Client: Which surface of the target does the binder cover?

Consultant: A helix that is hydrophobic at one end and carries two arginines toward the other, plus a neighbouring loop and short helix. The target is a STAS domain-containing protein from Actinoplanes. All structures and binding outcomes here are computed, not measured.

Client: The target's sequence is MVVTEALAGATVERWQSRLRDAAAGRPARLIVDLRHSPRMDAAAIVLLLQLHRELIRADARLTLRAPVAQVRRMPGPARVDHVLEVEEAR

My starting 91-residue minibinder is SMADREVEKLARELFKMIGEVRKEVDAGNIEEAARLQKKLDAKVAVAIKIAKGASEKNKRTVIEILMQASKLEIRIPKTREKRAREKGLIP

Computed backbone of the complex, before any changes:
Amino acid sequence: MVVTEALAGATVERWQSRLRDAAAGRPARLIVDLRHSPRMDAAAIVLLLQLHRELIRADARLTLRAPVAQVRRMPGPARVDHVLEVEEAR
Amino acid sequence: SMADREVEKLARELFKMIGEVRKEVDAGNIEEAARLQKKLDAKVAVAIKIAKGASEKNKRTVIEILMQASKLEIRIPKTREKRAREKGLIP
Repeated sequence: MVVTEALAGATVERWQSRLRDAAAGRPARLIVDLRHSPRMDAAAIVLLLQLHRELIRADARLTLRAPVAQVRRMPGPARVDHVLEVEEAR
Repeated sequence: SMADREVEKLARELFKMIGEVRKEVDAGNIEEAARLQKKLDAKVAVAIKIAKGASEKNKRTVIEILMQASKLEIRIPKTREKRAREKGLIP
């Protein structure tokens, strides 16, 4: 799934619906391409972490592709790449 | 605000519950850990909902809770699978 806008403010709710629909298909792996998503707010991070937990419970995985550098540079225990699988853009 | 007070209260409870789940996982009490995790999940869902109206600081607190809970969620299924294999693979 390719996210084509920032995950901030009102867009978070719209993309939450799309991501939950994709997860409802019960994939073994859900890939969220963030190359064209220039920023994330805290609500977006909460969304992605909750999606990760739901997928783990379904014996599936969440992979973020090319997330904005903010996700990688968050300090300490809030650094989501300690929990979420992240891969680089090709 | 009222959302911030609710998140702060839930956060204290959730960090305590995470500690209890971790203790049970570390002790190998995986069925008890899974039971506690179910209770934890219910409160986490409430915290996520309330955090939408909370400050950025309290949203970050919820992020930290989700991070810690997610690490434990990976451990519980792996340990249950290992124990099932041991029971089924050992005569």

How do they meet?

Consultant: Mostly through the binder's third helix. Its Ile63, Leu66 and Met67 cover target Ala42, Ile45, Val46, Leu49 and Val80. Binder Glu73, and Asp41 from the second helix, form salt bridges with target Arg53 and Arg57.

Client: What does Glu56Lys/Lys71Glu do to the binder?

Consultant: The mutant is about as likely to bind, by the model, so the starting design remains the incumbent. Position 56 loses a faint touch on target Ala42, and position 71 loosens against target Val83. Neither charge seems essential here.

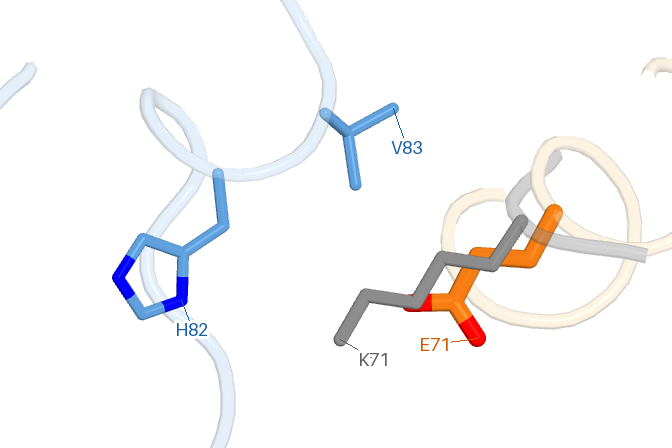
Lys71Glu near target His82 and Val83, with the old side chain gray, the new one orange and target residues blue. Each close-up shows one of several predicted models, with close polar atoms joined by dashes; only those that persist from model to model count as bonds in the text.

Client: And Asp41Ser/Lys59His?

Consultant: The modelled interface deteriorates, and no reliable pose emerges. Serine cannot replace the binder aspartate's salt bridges to target Arg53 and Arg57, a plausible cause, though binder Lys59 also rested against target Ala42.

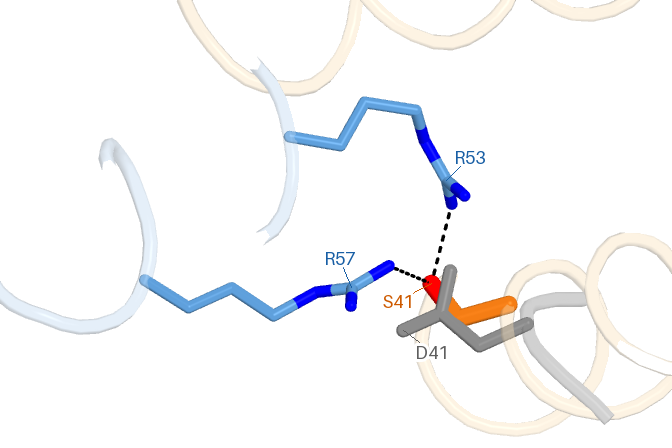
Asp41Ser beside target Arg53 and Arg57.

Client: What about Asp41Glu/Leu66Phe/Lys71Arg?

Consultant: It is expected to be a much weaker binder, with its placement uncertain. Both charges survive, so geometry may be at fault: glutamate lengthens a salt-bridging side chain, and phenylalanine puts a rigid ring where leucine met target Val46, Leu49 and Arg53.

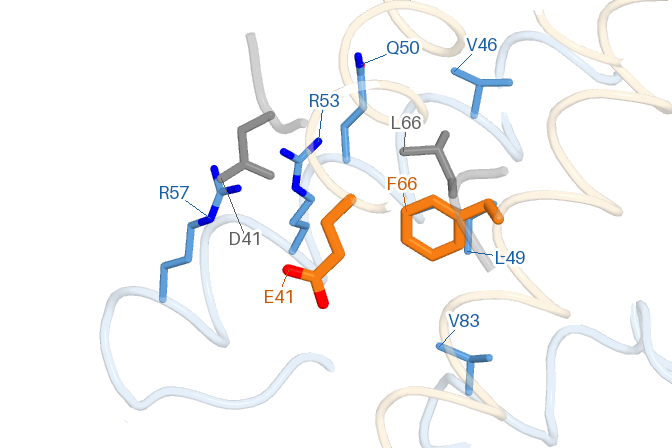
Leu66Phe and Asp41Glu with target Val46, Leu49, Arg53 and Arg57.

Client: How does Ile48Leu/Ile63Leu fare?

Consultant: Binding becomes far less likely, by the model, which finds no dependable arrangement. The isoleucines lay against target Val46 and Gln50, and Ala42, Ile45 and Val46, respectively. Leucine is equally hydrophobic but branches farther from the backbone, suggesting that shape matters at one or both sites.

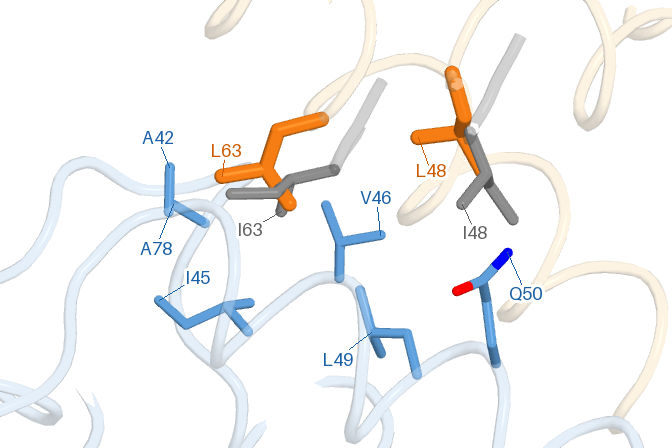
Ile63Leu and Ile48Leu around target Ala42, Ile45, Val46 and Gln50.

Client: And Ile63Val/Met67Ala?

Consultant: The modelled interface improves greatly, and this mutant becomes the incumbent. Binder Val63 keeps target Ala42 and Ile45, trading Val46 for Met74. Binder Ala67 only grazes target Leu49, Val80 and Val83, which methionine pressed against. Meanwhile binder Arg60 reaches target Met74, and binder Glu64 hydrogen-bonds to the backbone of target Ala78. Together, the smaller side chains may let the helix settle against that loop.

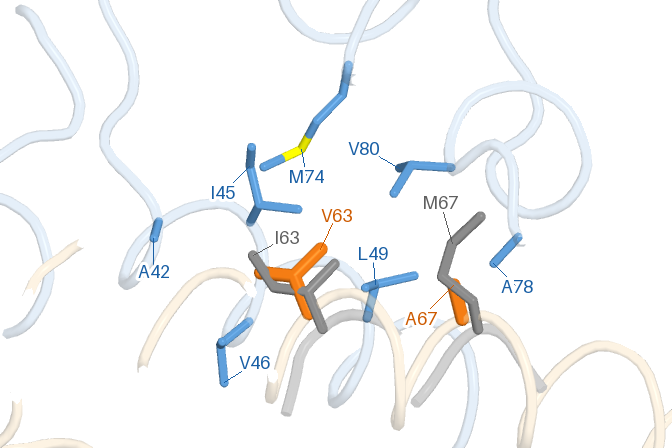
Ile63Val and Met67Ala among target Ala42, Ile45, Leu49, Met74 and Val80.

Client: From there, what does Gln68Met/Glu73His do?

Consultant: A much weaker binder is expected, with no trustworthy pose. Binder Gln68 merely brushed target Pro77 and Ala78, whereas Glu73 paired with target Arg53 and Arg57. Losing that negative charge is the likelier cause.

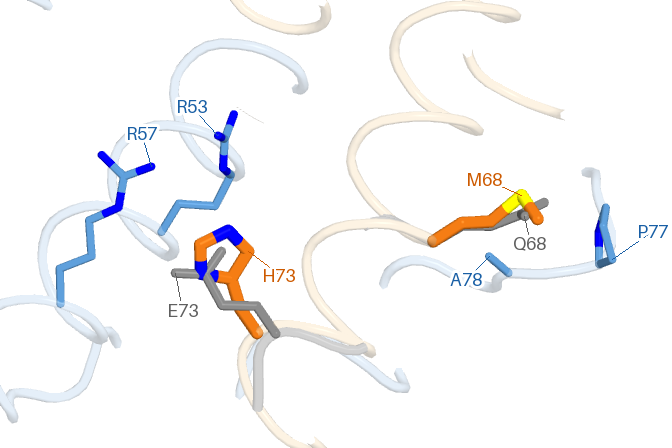
Glu73His and Gln68Met with target Arg53, Arg57, Pro77 and Ala78.

Client: What about Ile48Val/Asn58Thr?

Consultant: The modelled interface holds level, and the incumbent stays. Valine keeps isoleucine's contacts with target Val46 and Gln50, while position 58 makes no lasting contact either way. Small gains nearby, including binder Lys59 against target Ala43, bring no clear advantage.

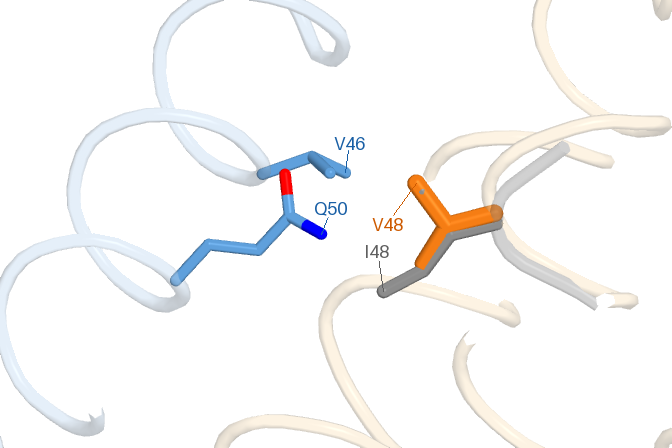
Ile48Val beside target Val46 and Gln50.

Client: And Ile48Thr/Val63Glu/Ser70Ala?

Consultant: This mutant is far less likely to bind, by the model, and cannot be placed reliably. Glutamate brings charge where valine met target Ala42, Ile45 and Met74, which is probably costly. Threonine also adds polarity beside target Val46, and alanine removes a hydroxyl beside target Arg53.

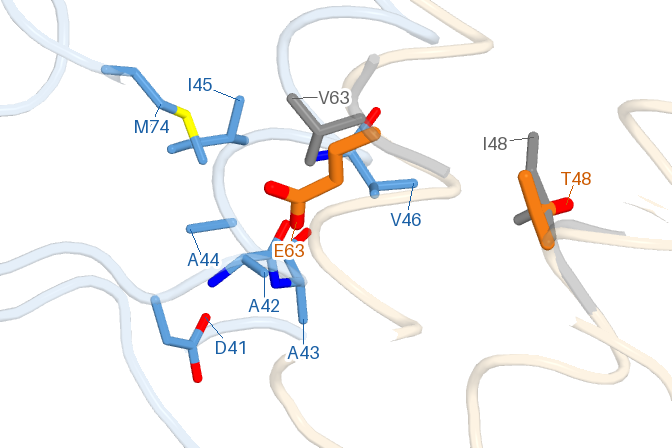
Val63Glu and Ile48Thr, laid onto the earlier design's pose, near target Ala42, Ile45, Val46 and Met74.

Client: How about Glu56Arg/Glu64Ile/Leu66Gln?

Consultant: The modelled interface deteriorates sharply, leaving the pose unresolved. The two binder glutamates hydrogen-bonded to the target backbone at Ala42 and Ala78. Isoleucine's side chain cannot make such a bond, and glutamine is a polar substitute for leucine against target Val46 and Leu49. Any of the edits could contribute.

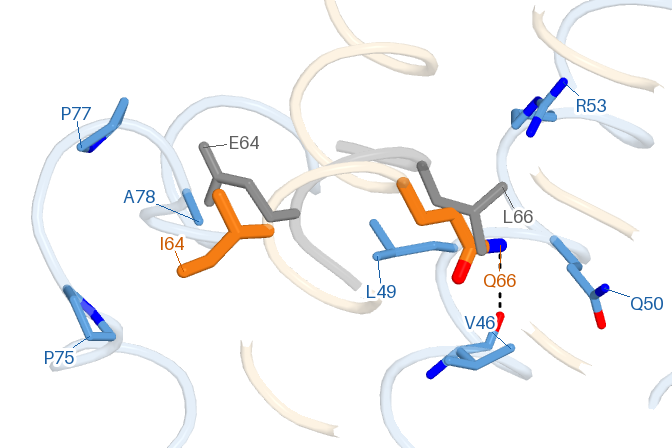
Leu66Gln and Glu64Ile with target Val46, Leu49, Pro77 and Ala78.

Client: And Glu56Arg/Arg60Lys/Leu66Tyr?

Consultant: Expect a much weaker binder, with no convincing docking. Tyrosine may fit poorly in leucine's place against target Val46, Leu49 and Arg53, although the other edits also alter residues that touched target Ala42 and Met74.

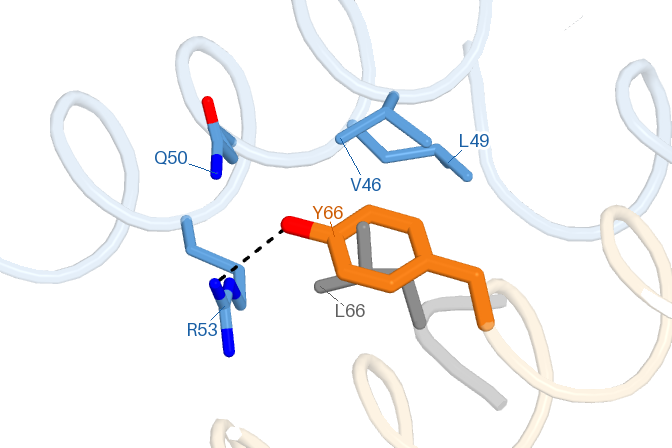
Leu66Tyr against target Val46, Leu49, Gln50 and Arg53.

Client: What does Glu64Met/Ala67Trp give?

Consultant: By the model, binding is much less likely, and the placement is doubtful. Methionine gives up the carboxylate that could bond to the backbone of target Ala78. Tryptophan may crowd target Val80 and Val83, which alanine only skimmed.

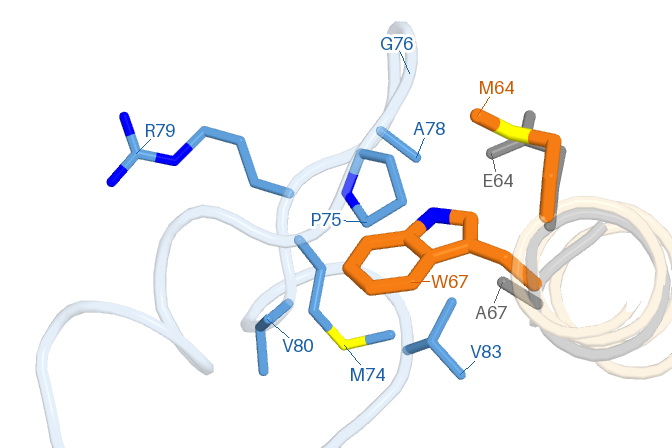
Ala67Trp and Glu64Met near target Gly76, Ala78, Val80 and Val83.

Client: And Ile48Val/Glu81Arg?

Consultant: Expected binding is essentially unchanged, so the incumbent stands. Valine again preserves the contacts with target Val46 and Gln50. Binder position 81 does not steadily reach the target with either charge.

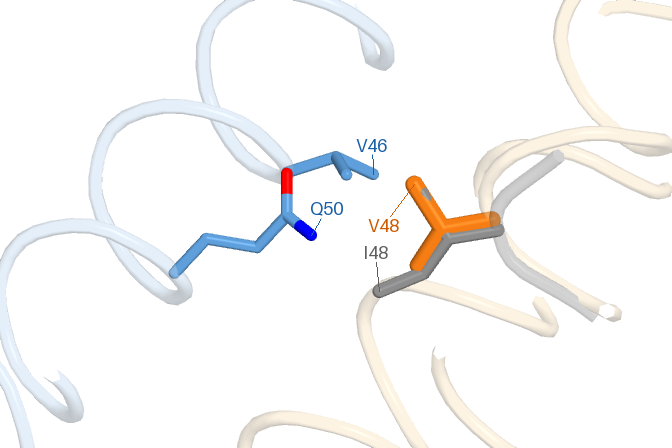
Ile48Val next to target Val46 and Gln50.

Client: What about Ile74Val/Pro77Leu/Glu81Arg?

Consultant: It is expected to be a stronger binder and takes over as the incumbent. Binder Val74 still touches target Ile56. Binder Leu77 lies against target Ile56 and Arg57, where proline had no stable contact. Binder Arg81 now hydrogen-bonds to the backbone of both and forms a salt bridge with target Asp59. That arginine was idle in the previous mutant, so removing the helix-disrupting proline may bring it within reach.

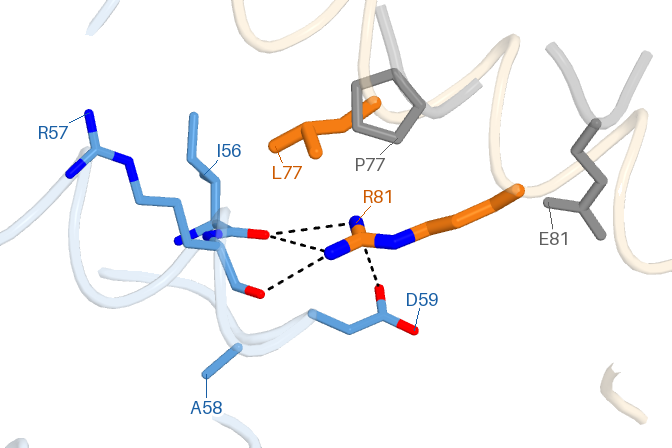
Glu81Arg and Pro77Leu by target Ile56, Arg57 and Asp59, with the old binder laid onto the new pose.

Client: From that design, how does Arg60Leu/Val63Phe do?

Consultant: The modelled interface deteriorates greatly. Leucine just brushes target Met74, much as arginine brushed Ala42. Phenylalanine leaves target Ala42 and reaches Leu49 and Ala78, while binder Glu64 loses its hydrogen bond to Ala78. The ring may wedge the helix away from the loop.

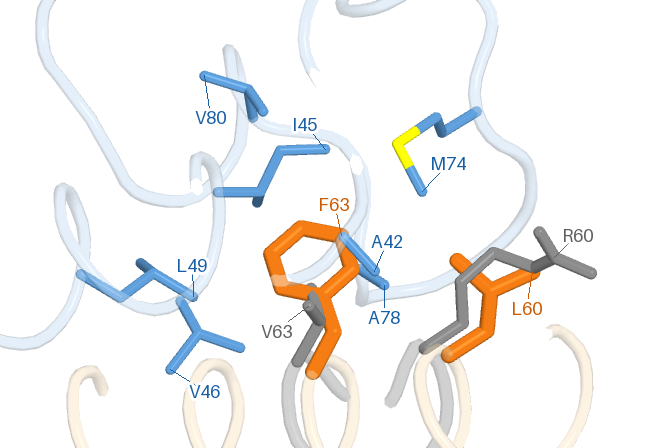
Val63Phe and Arg60Leu among target Ala42, Ile45, Leu49, Met74 and Ala78.

Client: And Arg60Ile/Val74Ile?

Consultant: That mutant is less likely to bind, by the model. Binder Ile60 gains target Met74, and binder Ile74 adds target His52 to Ile56. However, binder Glu64 and Lys71 lose their hydrogen bond and packing, respectively, with target Ala78, perhaps outweighing those gains. Both mutants with a hydrophobic residue at 60 share this loss.

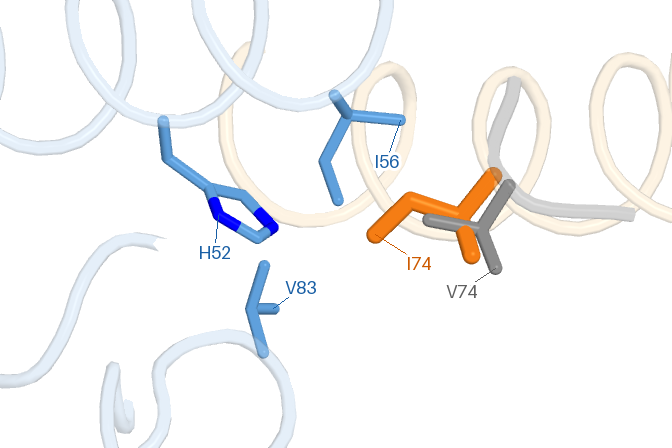
Val74Ile near target His52, Ile56 and Val83.

Client: What happens with Lys71Ser/Arg81Ile?

Consultant: Much weaker binding is expected. Lysine touched target Val83 and hydrogen-bonded to the Ala78 backbone, while arginine held target Ile56, Arg57 and Asp59. Neither replacement keeps a lasting contact, and binder Leu77 slips off Ile56. Position 71 tolerated glutamate earlier, so the arginine may be the greater loss.

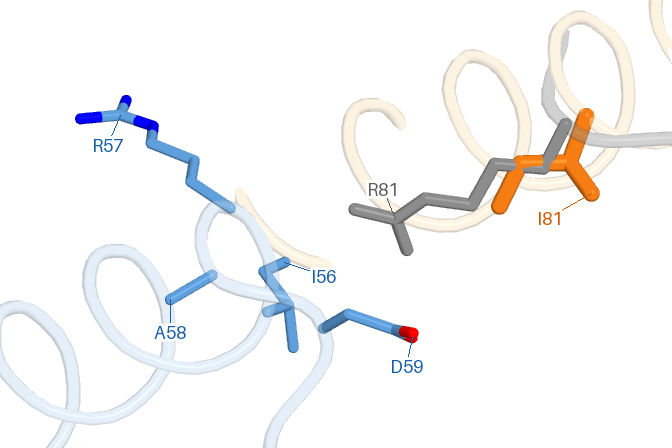
Arg81Ile beside target Ile56, Arg57 and Asp59.

Client: And Ile48Val/Asn58Thr on the present incumbent?

Consultant: The modelled interface improves, making this the new incumbent. Binder Val48 keeps target Val46 but drops Gln50, and Thr58 stays clear of the target. Binder Glu56 and Lys59 gain contact with target Ala42 and Ala43, though Glu56 also nears the like-charged target Asp41. Similar gains made no difference earlier, so the contacts don't fully explain this result.

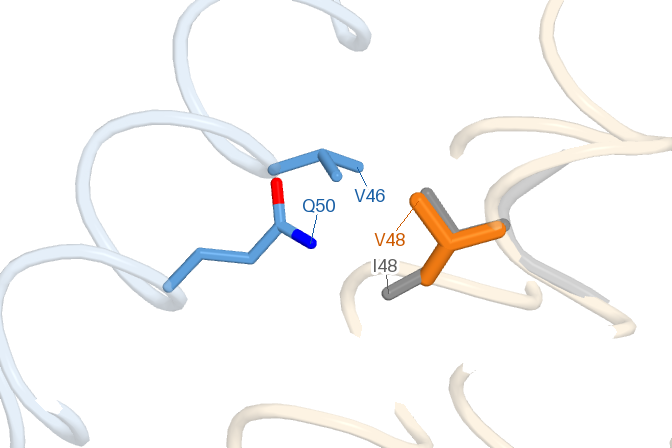
Ile48Val with target Val46 and Gln50.

Client: What about Glu64Trp/Leu66Trp?

Consultant: It is far less likely to bind, by the model, and has no credible pose. Large rings replace the glutamate bonded to target Ala78 and the leucine against target Val46 and Leu49, probably spoiling the fit at one or both.

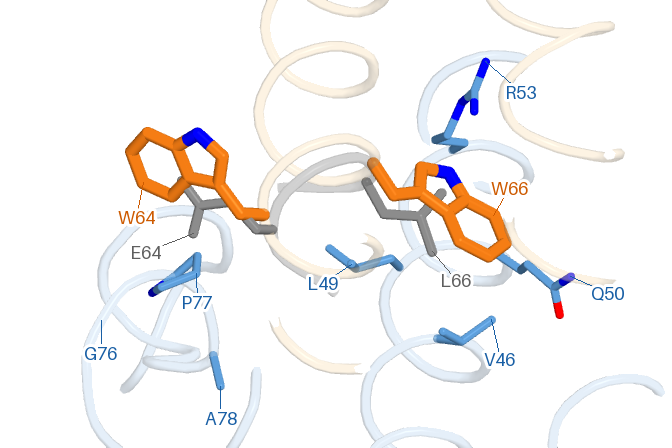
Leu66Trp and Glu64Trp with target Val46, Leu49, Gly76 and Ala78.

Client: Which design is best overall?

Consultant: The one carrying Ile48Val/Asn58Thr/Ile63Val/Met67Ala/Ile74Val/Pro77Leu/Glu81Arg. It is expected to be a much stronger binder than the start, and its interface is predicted with confidence.

Its sequence is SMADREVEKLARELFKMIGEVRKEVDAGNIEEAARLQKKLDAKVAVAVKIAKGASEKTKRTVVEILAQASKLEVRILKTRRKRAREKGLIP

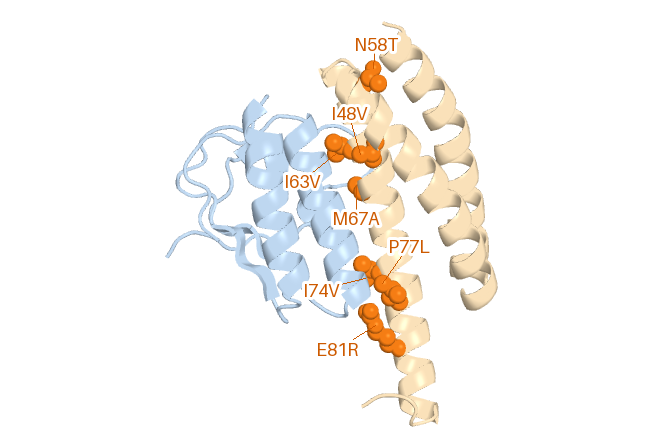
The final complex, with the target pale blue, the binder pale orange and side chains that differ from the start as orange spheres.

Client: So what does this target want from a binder?

Consultant: The predictions favor compact hydrophobic side chains over the target's Ala42, Ile45, Val46, Leu49 and Met74: binder Val48, Val63 and Leu66, with a small Ala67 alongside. Around them, they favor acids at binder 41 and 73 for target Arg53 and Arg57, and Glu64 for the target's Ala78 backbone. Farther along, binder Leu77 and Arg81 extend the interface to target Ile56, Arg57 and Asp59.

They argue against aromatic bulk at binder 63, 66 or 67, polar residues on the hydrophobic patch, and trading away salt bridges or backbone hydrogen bonds for extra hydrophobic contact. Because the edits came in groups, these preferences are firmer as a pattern than for any single residue.